# Fitting a helical minibinder to a head decoration protein

The site on this head decoration protein from Cereibacter poses a problem of mixed chemistry. Nonpolar side chains and exposed backbone lie among acidic and basic groups, so a binder must cover greasy surface without stranding a charge away from water.

Target sequence: MAPLIKPPSLGDLVKYELEPNFTRETVTLRAGTAYPLGAVLGLVATGPDAGRFAFAADEAETGETAAAAVLLEPVDATEGERRGTVLRRGPAILSRAELVFDPSLGDESQRAGRIAELTDLGLVVRETA

Starting binder, a 63-residue design that meets the target with two helices: SMEELERRLYEAFTRGFFRAMRRILDKYMPELSEEEKGEIALEAFLEESEPFKEFLRELRRRQ

The two are predicted to dock like this:
């Protein structure tokens, strides 16, 4: 029997979480993208999608540049906005390897900056499994 | 609602604590990695915030 290939799971991403009732929220993800589990999200600040979440991007006219949440389930919003469960705050420990960043964050320093922002929310990022 | 108030208090306390810890650690222990600073802040949160967590649990029981 061939070994099973394990898909990414919440347990691989979240290593510790004090109290899900306080750390998690359901939010609306901006249409146009399929967001994987572990996506590092920013809050859209202006425009018709203000209040939605989208990938935290290097530069965004609509303001979603700072990391504000981490997605806890895959959400396919390509055809329209969709609701999703996110980790909005800590205390929690996340696996660095399971975080997914917007392609615009090409430099490690840009990604490290977003990780520092997650830490400010109490989402501590652990480099090793 | 009381649940929403609890969440807001939890959010405010958690965010304030971690931001303050980062500022202190950046200033006095700049040689630590971001991971080390985060782990220290988490350990401190868990050790120093137990009275606040117990208060929140008590509020939930009175609902």
């Amino acid at each position: 029997m061939a070994p099973l290939i394990k898909p990414p799971s919440l347990g691989d991403l979240v290593k510790y979480e004090l109290e899900p009732n306080f750390t998690r929220e359901t939010v609306t993800l901006r249409a146009g993208t399929a967001y994987p589990l572990g996506a590092v999200l920013g809050l859209v600040a202006t425009g018709p999608d203000a209040g939605r979440f989208a990938f935290a991007a290097d530069e965004a006219e609509t303001g979603e540049t700072a990391a504000a949440a981490v997605l806890l389930e895959p959400v396919d919003a390509t055809e329209g906005e969709r609701r999703g469960t996110v980790l909005r705050r800590g205390p929690a420990i996340l696996s660095r390897a399971e975080l997914v960043f917007d392609p615009s964050l090409g430099d490690e320093s840009q990604r490290a900056g977003r990780i520092a922002e997650l830490t400010d929310l109490g989402l501590v990022v652990r480099e090793t499994a | 609602s009381m649940e929403e108030l609890e969440r807001r208090l939890y959010e405010a306390f958690t965010r304030g604590f971690f931001r303050a810890m980062r500022r202190i650690l950046d200033k006095y222990m700049p040689e630590l990695s971001e991971e080390e600073k985060g782990e220290i802040a988490l350990e401190a949160f868990l050790e120093e915030s137990e009275p606040f967590k117990e208060f929140l649990r008590e509020l939930r029981r009175r609902q």

All structures and binding outcomes here come from prediction rather than experiment. Each step alters the working design, the best binder so far. Substituted residues always belong to the binder, and the residues they touch to the target.

## The charged rim and Pro91

Step 1 is Arg15Asp/Lys53Val. Arg15, on the first helix, grazes the target's Asp120, and Lys53, on the second, grazes Leu18. With both applied, predicted binding is about maintained, and the starting binder remains the working design. Asp15 stays marginal and Val53 settles against Leu18. Gains and losses elsewhere may cancel out.

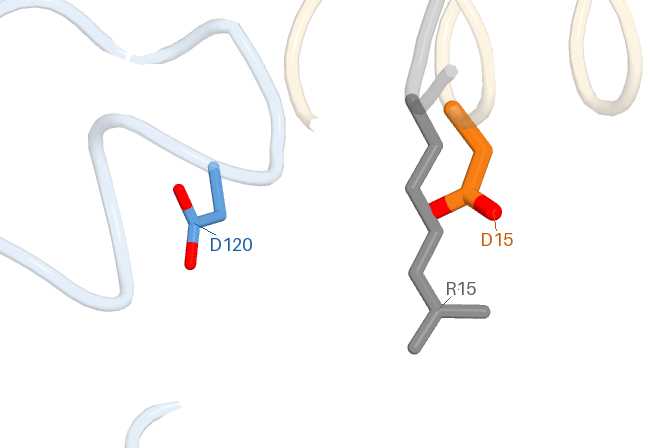
Arg15Asp beside the target's Asp120, with the old side chain in gray, the new one in orange and target residues in blue. Dashes in these pictures mark polar contacts in a single prediction; the discussion ignores those that don't recur across predictions.

Step 2 is Glu11Asp/Phe45His. Glu11 forms a salt bridge with the target's Arg89, and Phe45 rests on Pro91. Next to the working design, this variant is predicted to bind better, and it is carried forward. Both new residues keep those contacts, while the binder's Arg22 and Glu34 gain hydrogen bonds to the target's Ala116 backbone and Thr119, respectively. A small shift in seating may be responsible, but neither substitution can be credited alone.

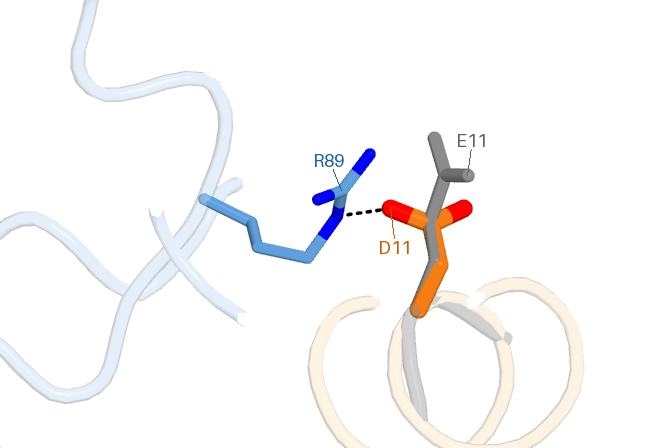
Glu11Asp with the target's Arg89.

Step 3 is Glu39Trp/Leu56Ser. Glu39 lies against the target's Val124 and pairs with Arg126, while Leu56 has no steady partner. In the modelled complex, the pair reduces affinity and is dropped. Trp39 reaches Ile93 and Ser56 remains unengaged. The new packing probably does not repay the lost salt bridge.

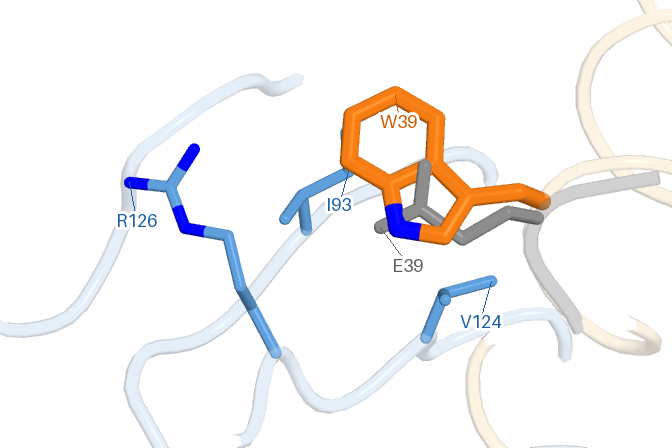
Glu39Trp among the target's Ile93, Val124 and Arg126.

## The Phe22 patch and its surroundings

Step 4 is Tyr10Gln/Arg22Glu. Tyr10 covers the target's Phe22 and Pro91, while Arg22 bonds to the Ala116 backbone and pairs with Asp120. With these applied, expected binding is greatly reduced, so they are discarded. No reliable bound arrangement emerges. Losing an aromatic ring or setting an acid beside Asp120 could each be to blame.

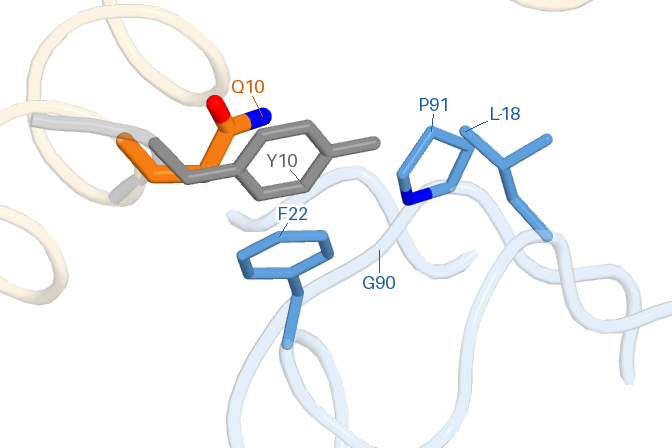
Tyr10Gln near the target's Leu18, Phe22, Gly90 and Pro91.

Step 5 is Thr14His/Arg15Tyr. Thr14 sits against the target's Gly90, and Arg15 now touches Leu121. The variant is predicted to bind far worse than the working design, which stays. Its placement is uncertain. A ring at position 14 may crowd the target's backbone, though Tyr15 could also be at fault.

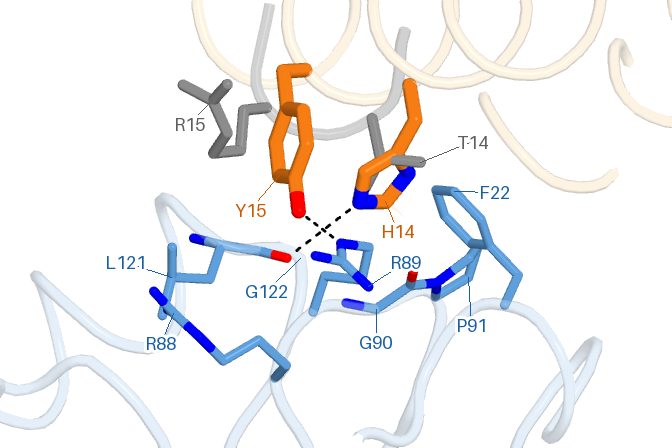
Thr14His/Arg15Tyr near the target's Arg89, Gly90, Pro91 and Leu121.

Step 6 is Glu35Gln/Leu42Val. Glu35 touches the target's Arg126 and bonds to the Glu127 backbone, while Leu42 nestles among Pro91, Ile93 and Val124. The pair brings a large computed loss of affinity and is set aside. The binder finds no dependable position. Valine may be too short for this patch, and it suits a helix less well, but the two effects are not separated.

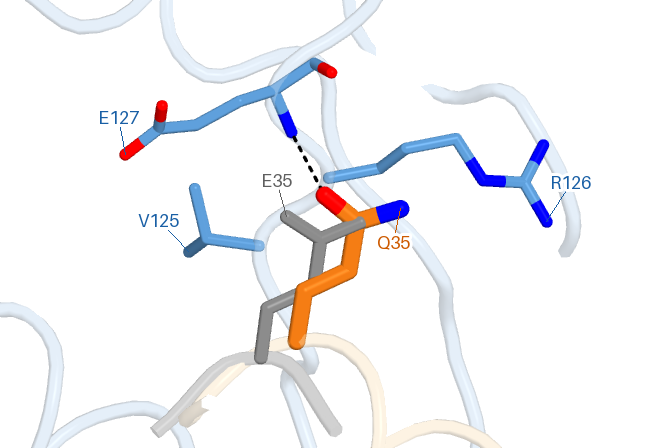
Glu35Gln beside the target's Val125, Arg126 and Glu127.

Step 7 is Tyr10Trp, replacing the ring that lies on the target's Phe22 and Pro91. With it applied, predicted binding is greatly enhanced, and this becomes the working design. Trp10 keeps both partners, adds Leu18 and Arg89, and hydrogen bonds to the Gly90 backbone. The indole appears to suit the site by combining a broad nonpolar face with an NH donor.

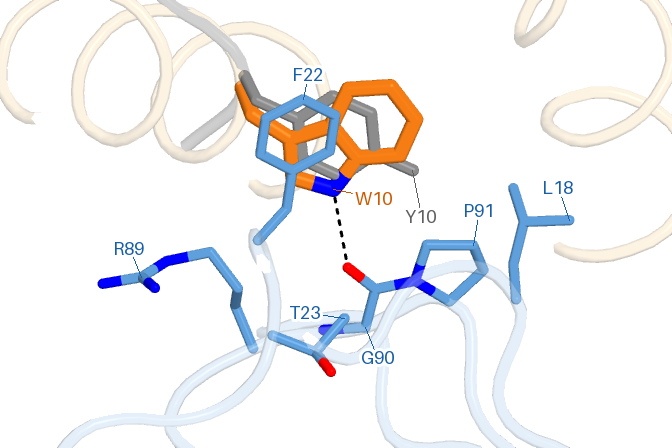
Tyr10Trp among the target's Leu18, Phe22, Arg89, Gly90 and Pro91.

## Around Asp120 and Leu121

Step 8 is Arg15Leu, at a residue that leans on the target's Leu121. Next to the working design, the variant is expected to bind far worse, and it is dropped. Leu15 still touches Leu121, although the binder's Arg7 loses a salt bridge with the target's Glu25. The local contacts do not explain so large a loss. Since aspartate was tolerated in step 1, positive charge alone is an unlikely answer.

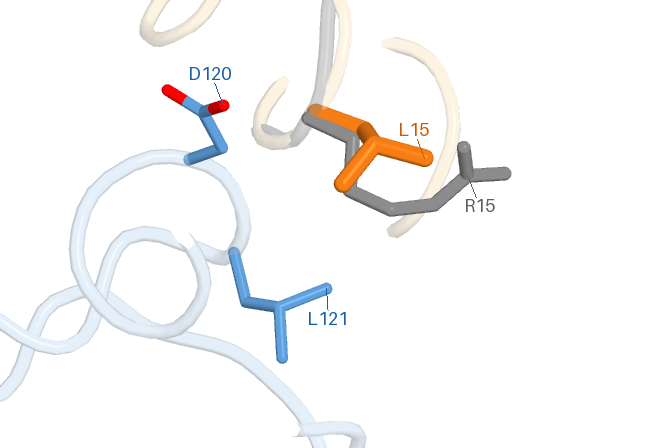
Arg15Leu beside the target's Asp120 and Leu121.

Step 9 is Arg15Gly/Glu34Trp. Arg15 contacts the target's Leu121, and Glu34 only brushes Ala116. In the model, this pair sharply reduces affinity and is not kept. Trp34 gains Ile115, Val125 and Glu127, but Gly15 leaves Leu121, and the binder's Arg7, Arg22 and Glu39 each lose an interaction. Glycine may loosen the helix, or the bulky tryptophan may unseat the binder.

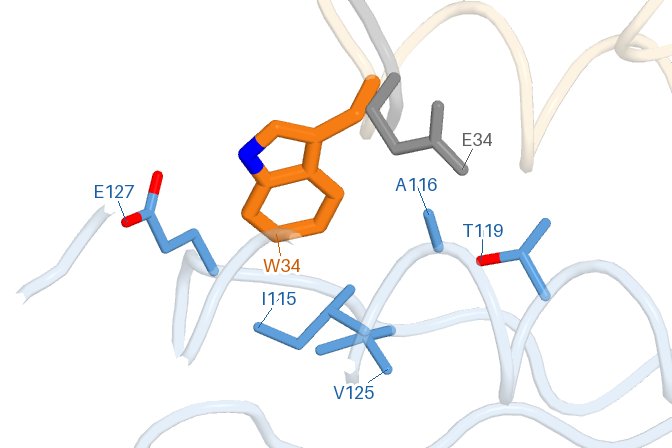
Glu34Trp near the target's Ile115, Ala116, Val125 and Glu127.

Step 10 is Arg22His. Arg22 forms a salt bridge with the target's Asp120 and bonds to the Ala116 backbone. With histidine in place, computed binding is greatly reduced, so arginine stays. His22 retains only a hydrogen bond to Asp120. A short, mostly neutral ring is probably a poor replacement for a long cation.

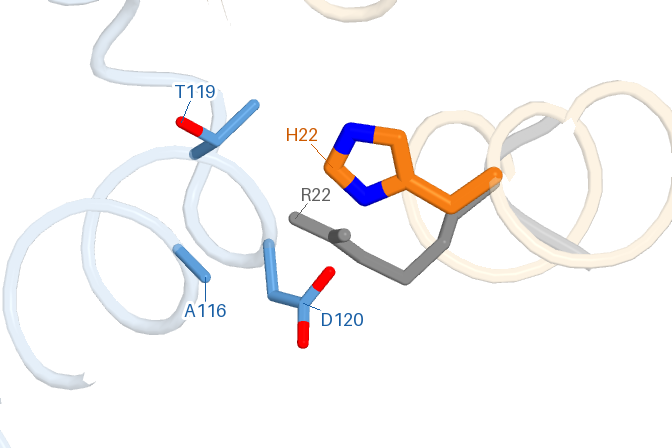
Arg22His near the target's Ala116, Thr119 and Asp120.

## The Val124 face and nearby charges

Step 11 is Leu42Gly, at a side chain resting on the target's Pro91 and Ile93. The variant is predicted to bind far worse than the working design and is discarded. No convincing complex forms. Glycine likely leaves a gap and weakens the helix. As valine hinted, this position seems to need leucine's reach.

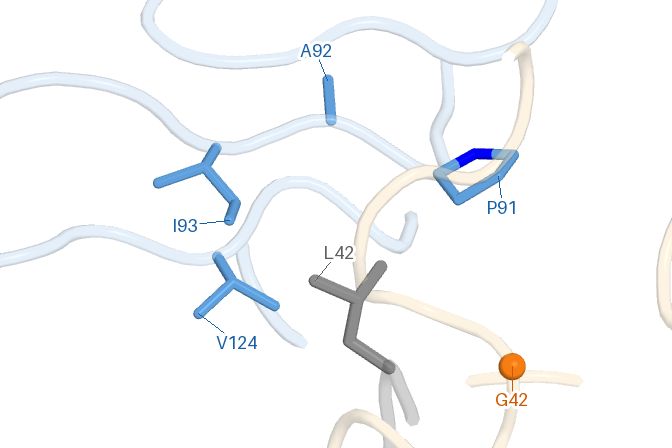
Leu42Gly laid onto the earlier design's pose, by the target's Pro91, Ile93 and Val124.

Step 12 is Arg19Lys/Gly38Ala. Arg19 lies against the target's Asp120, and Gly38 hardly reaches Thr119 and Val124. The pair enhances predicted affinity and joins the working design. Lys19 keeps the Asp120 contact, and Ala38 now meets Val124. The binder's Arg22 loses its backbone bond but keeps its salt bridge. The added methyl may fill a gap and steady the helix, though lysine could share the credit.

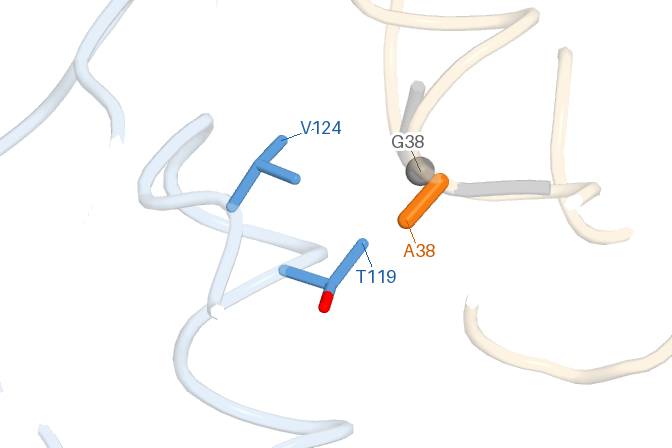
Gly38Ala beside the target's Thr119 and Val124.

Step 13 is Asp11Met/Arg22Gln. Asp11 pairs with the target's Arg89, and Arg22 with Asp120. With both applied, modelled binding falls steeply, and the working design stands. Met11 touches Arg89 and Leu121, while Gln22 has no lasting partner. Extra nonpolar contact apparently cannot replace the lost charge pairs.

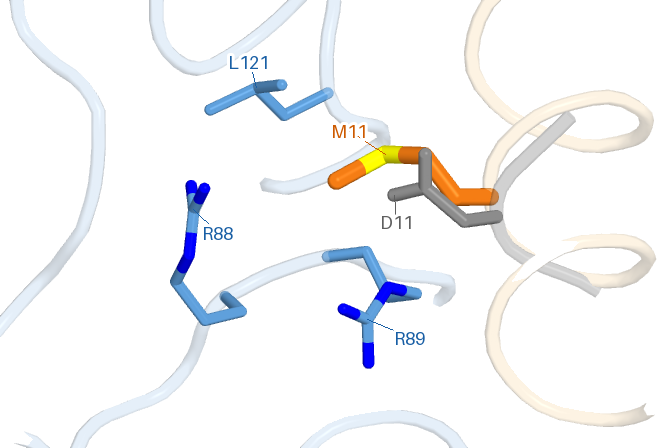
Asp11Met near the target's Arg88, Arg89 and Leu121.

Step 14 is Phe18Lys/Leu56Met. The binder's Phe18 spreads over the target's Thr119, Asp120, Gly122 and Val124, and Leu56 now touches Phe22. Next to the working design, the variant is expected to bind far worse, and it is dropped. Its bound position is unresolved. Replacing a well-packed ring with a charge is the likelier cause, although Met56 is not tested alone.

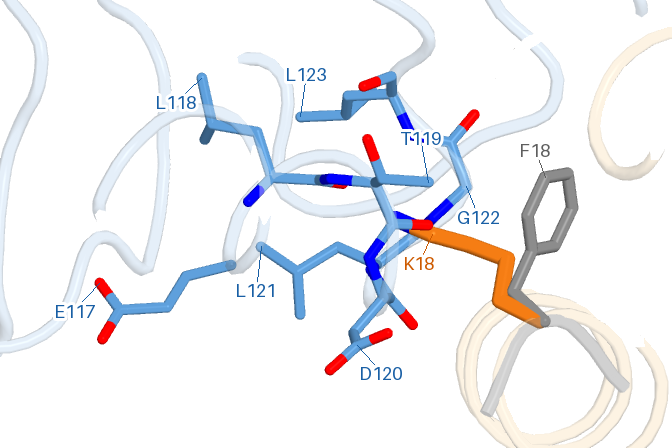
Phe18Lys laid onto the earlier design's pose, near the target's Thr119, Asp120 and Gly122.

## Along the Arg89 loop

Step 15 is Arg7Lys. Arg7 touches the target's Glu25 and sits close to the like charge of Arg89. In the predicted complex, the substitution is roughly affinity-neutral, so arginine is retained. Lys7 instead bonds to the Arg24 backbone, suggesting that this edge accepts either long cation.

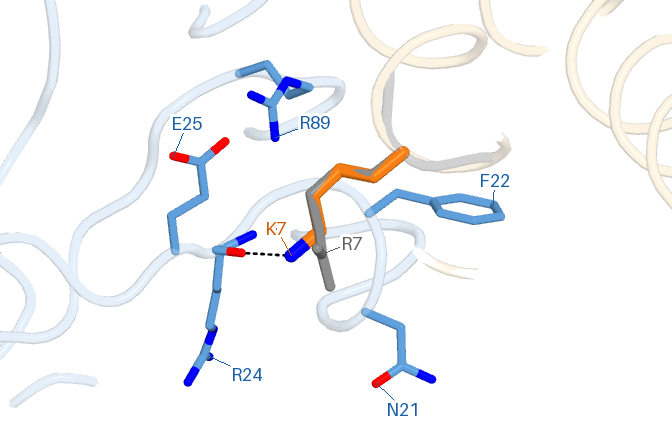
Arg7Lys near the target's Arg24, Glu25 and Arg89.

Step 16 is Glu6Gly/Asp11Pro. Glu6 skims the target's Phe22, and Asp11 pairs with Arg89. With these applied, predicted binding is greatly reduced, and neither is kept. Gly6 has no steady contact, and Pro11 touches Arg89 without a salt bridge. Both residues also disfavor helices, which probably compounds the loss.

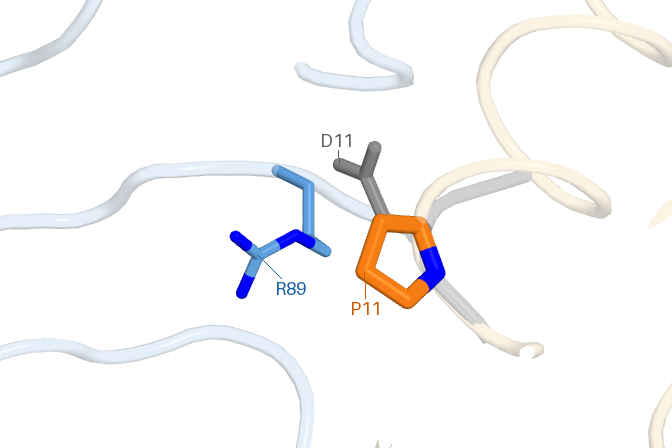
Asp11Pro with the target's Arg89.

Step 17 is Trp10Ile/Glu35Ala. Trp10 spans the target's Leu18, Phe22, Arg89 and Pro91 and bonds to the Gly90 backbone, whereas Glu35 now only grazes Val125, Arg126 and Glu127. The variant is computed to bind far worse than the working design and is set aside. Ile10 reaches only Phe22, and Ala35 is disengaged. Most of the loss probably comes from position 10, where being nonpolar seems insufficient.

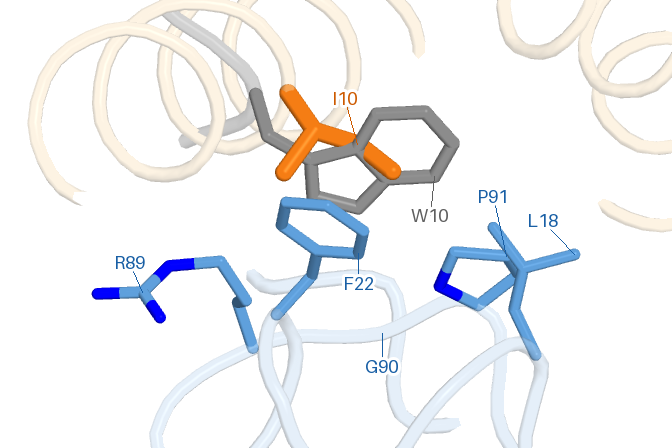
Trp10Ile among the target's Leu18, Phe22, Arg89, Gly90 and Pro91.

Step 18 is Thr14Ile/Leu46Phe. Thr14 abuts the target's Gly90, and Leu46 fits against Tyr16, Leu18 and Pro91. The pair strongly reduces predicted affinity and is discarded. The model cannot place the binder with confidence. Both new residues are larger, so either may overfill its space.

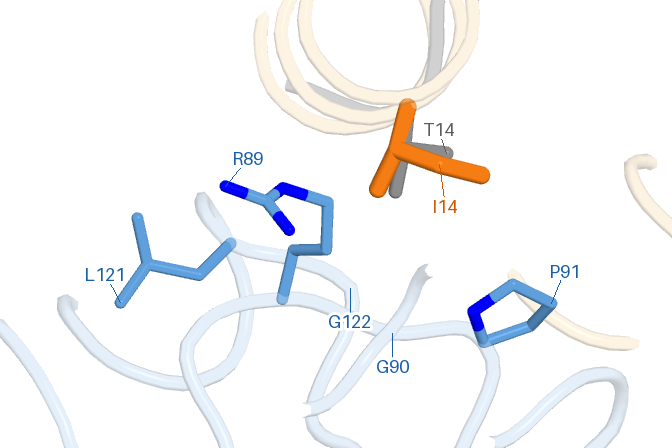
Thr14Ile near the target's Arg89, Gly90, Pro91 and Leu121.

## What this target wants

The best design overall comes from step 12 and carries Tyr10Trp/Glu11Asp/Arg19Lys/Gly38Ala/Phe45His. It is predicted to bind far better than the starting binder, with a confidently modelled interface.

Final binder: SMEELERRLWDAFTRGFFKAMRRILDKYMPELSEEEKAEIALEAHLEESEPFKEFLRELRRRQ

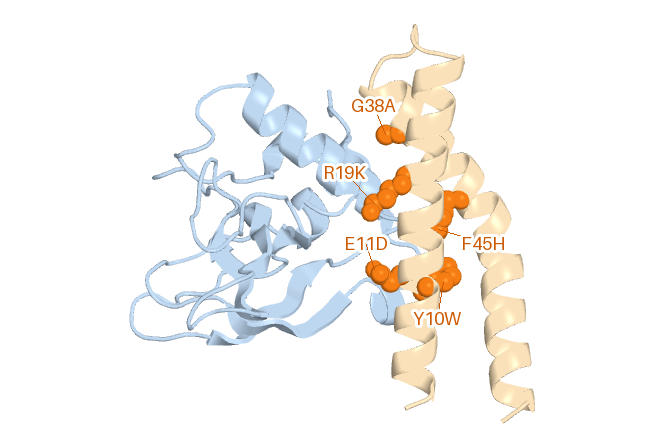
The final complex, with the target in pale blue, the binder in pale orange and the side chains that differ from the start as orange spheres.

The predictions favor a closely fitted nonpolar center. The clearest preferences are tryptophan at binder position 10, covering the target's Phe22 and Pro91 and bonding to the Gly90 backbone, and leucine at 42, over Pro91, Ile93 and Val124. Paired substitutions give softer support for the binder's Phe18, compact Thr14 and Ala38, and Leu46.

Around that center, the predictions favor matched charges: binder arginine at 22 for the target's Asp120, and acids at 11 and 39 for its Arg89 and Arg126. Position 7 accepts arginine or lysine, while position 15 is safest left as arginine, for reasons that remain unclear. They disfavor trading salt bridges for nonpolar contact, shrinking the central side chains, adding bulk at 14, and putting glycine or proline into the helices.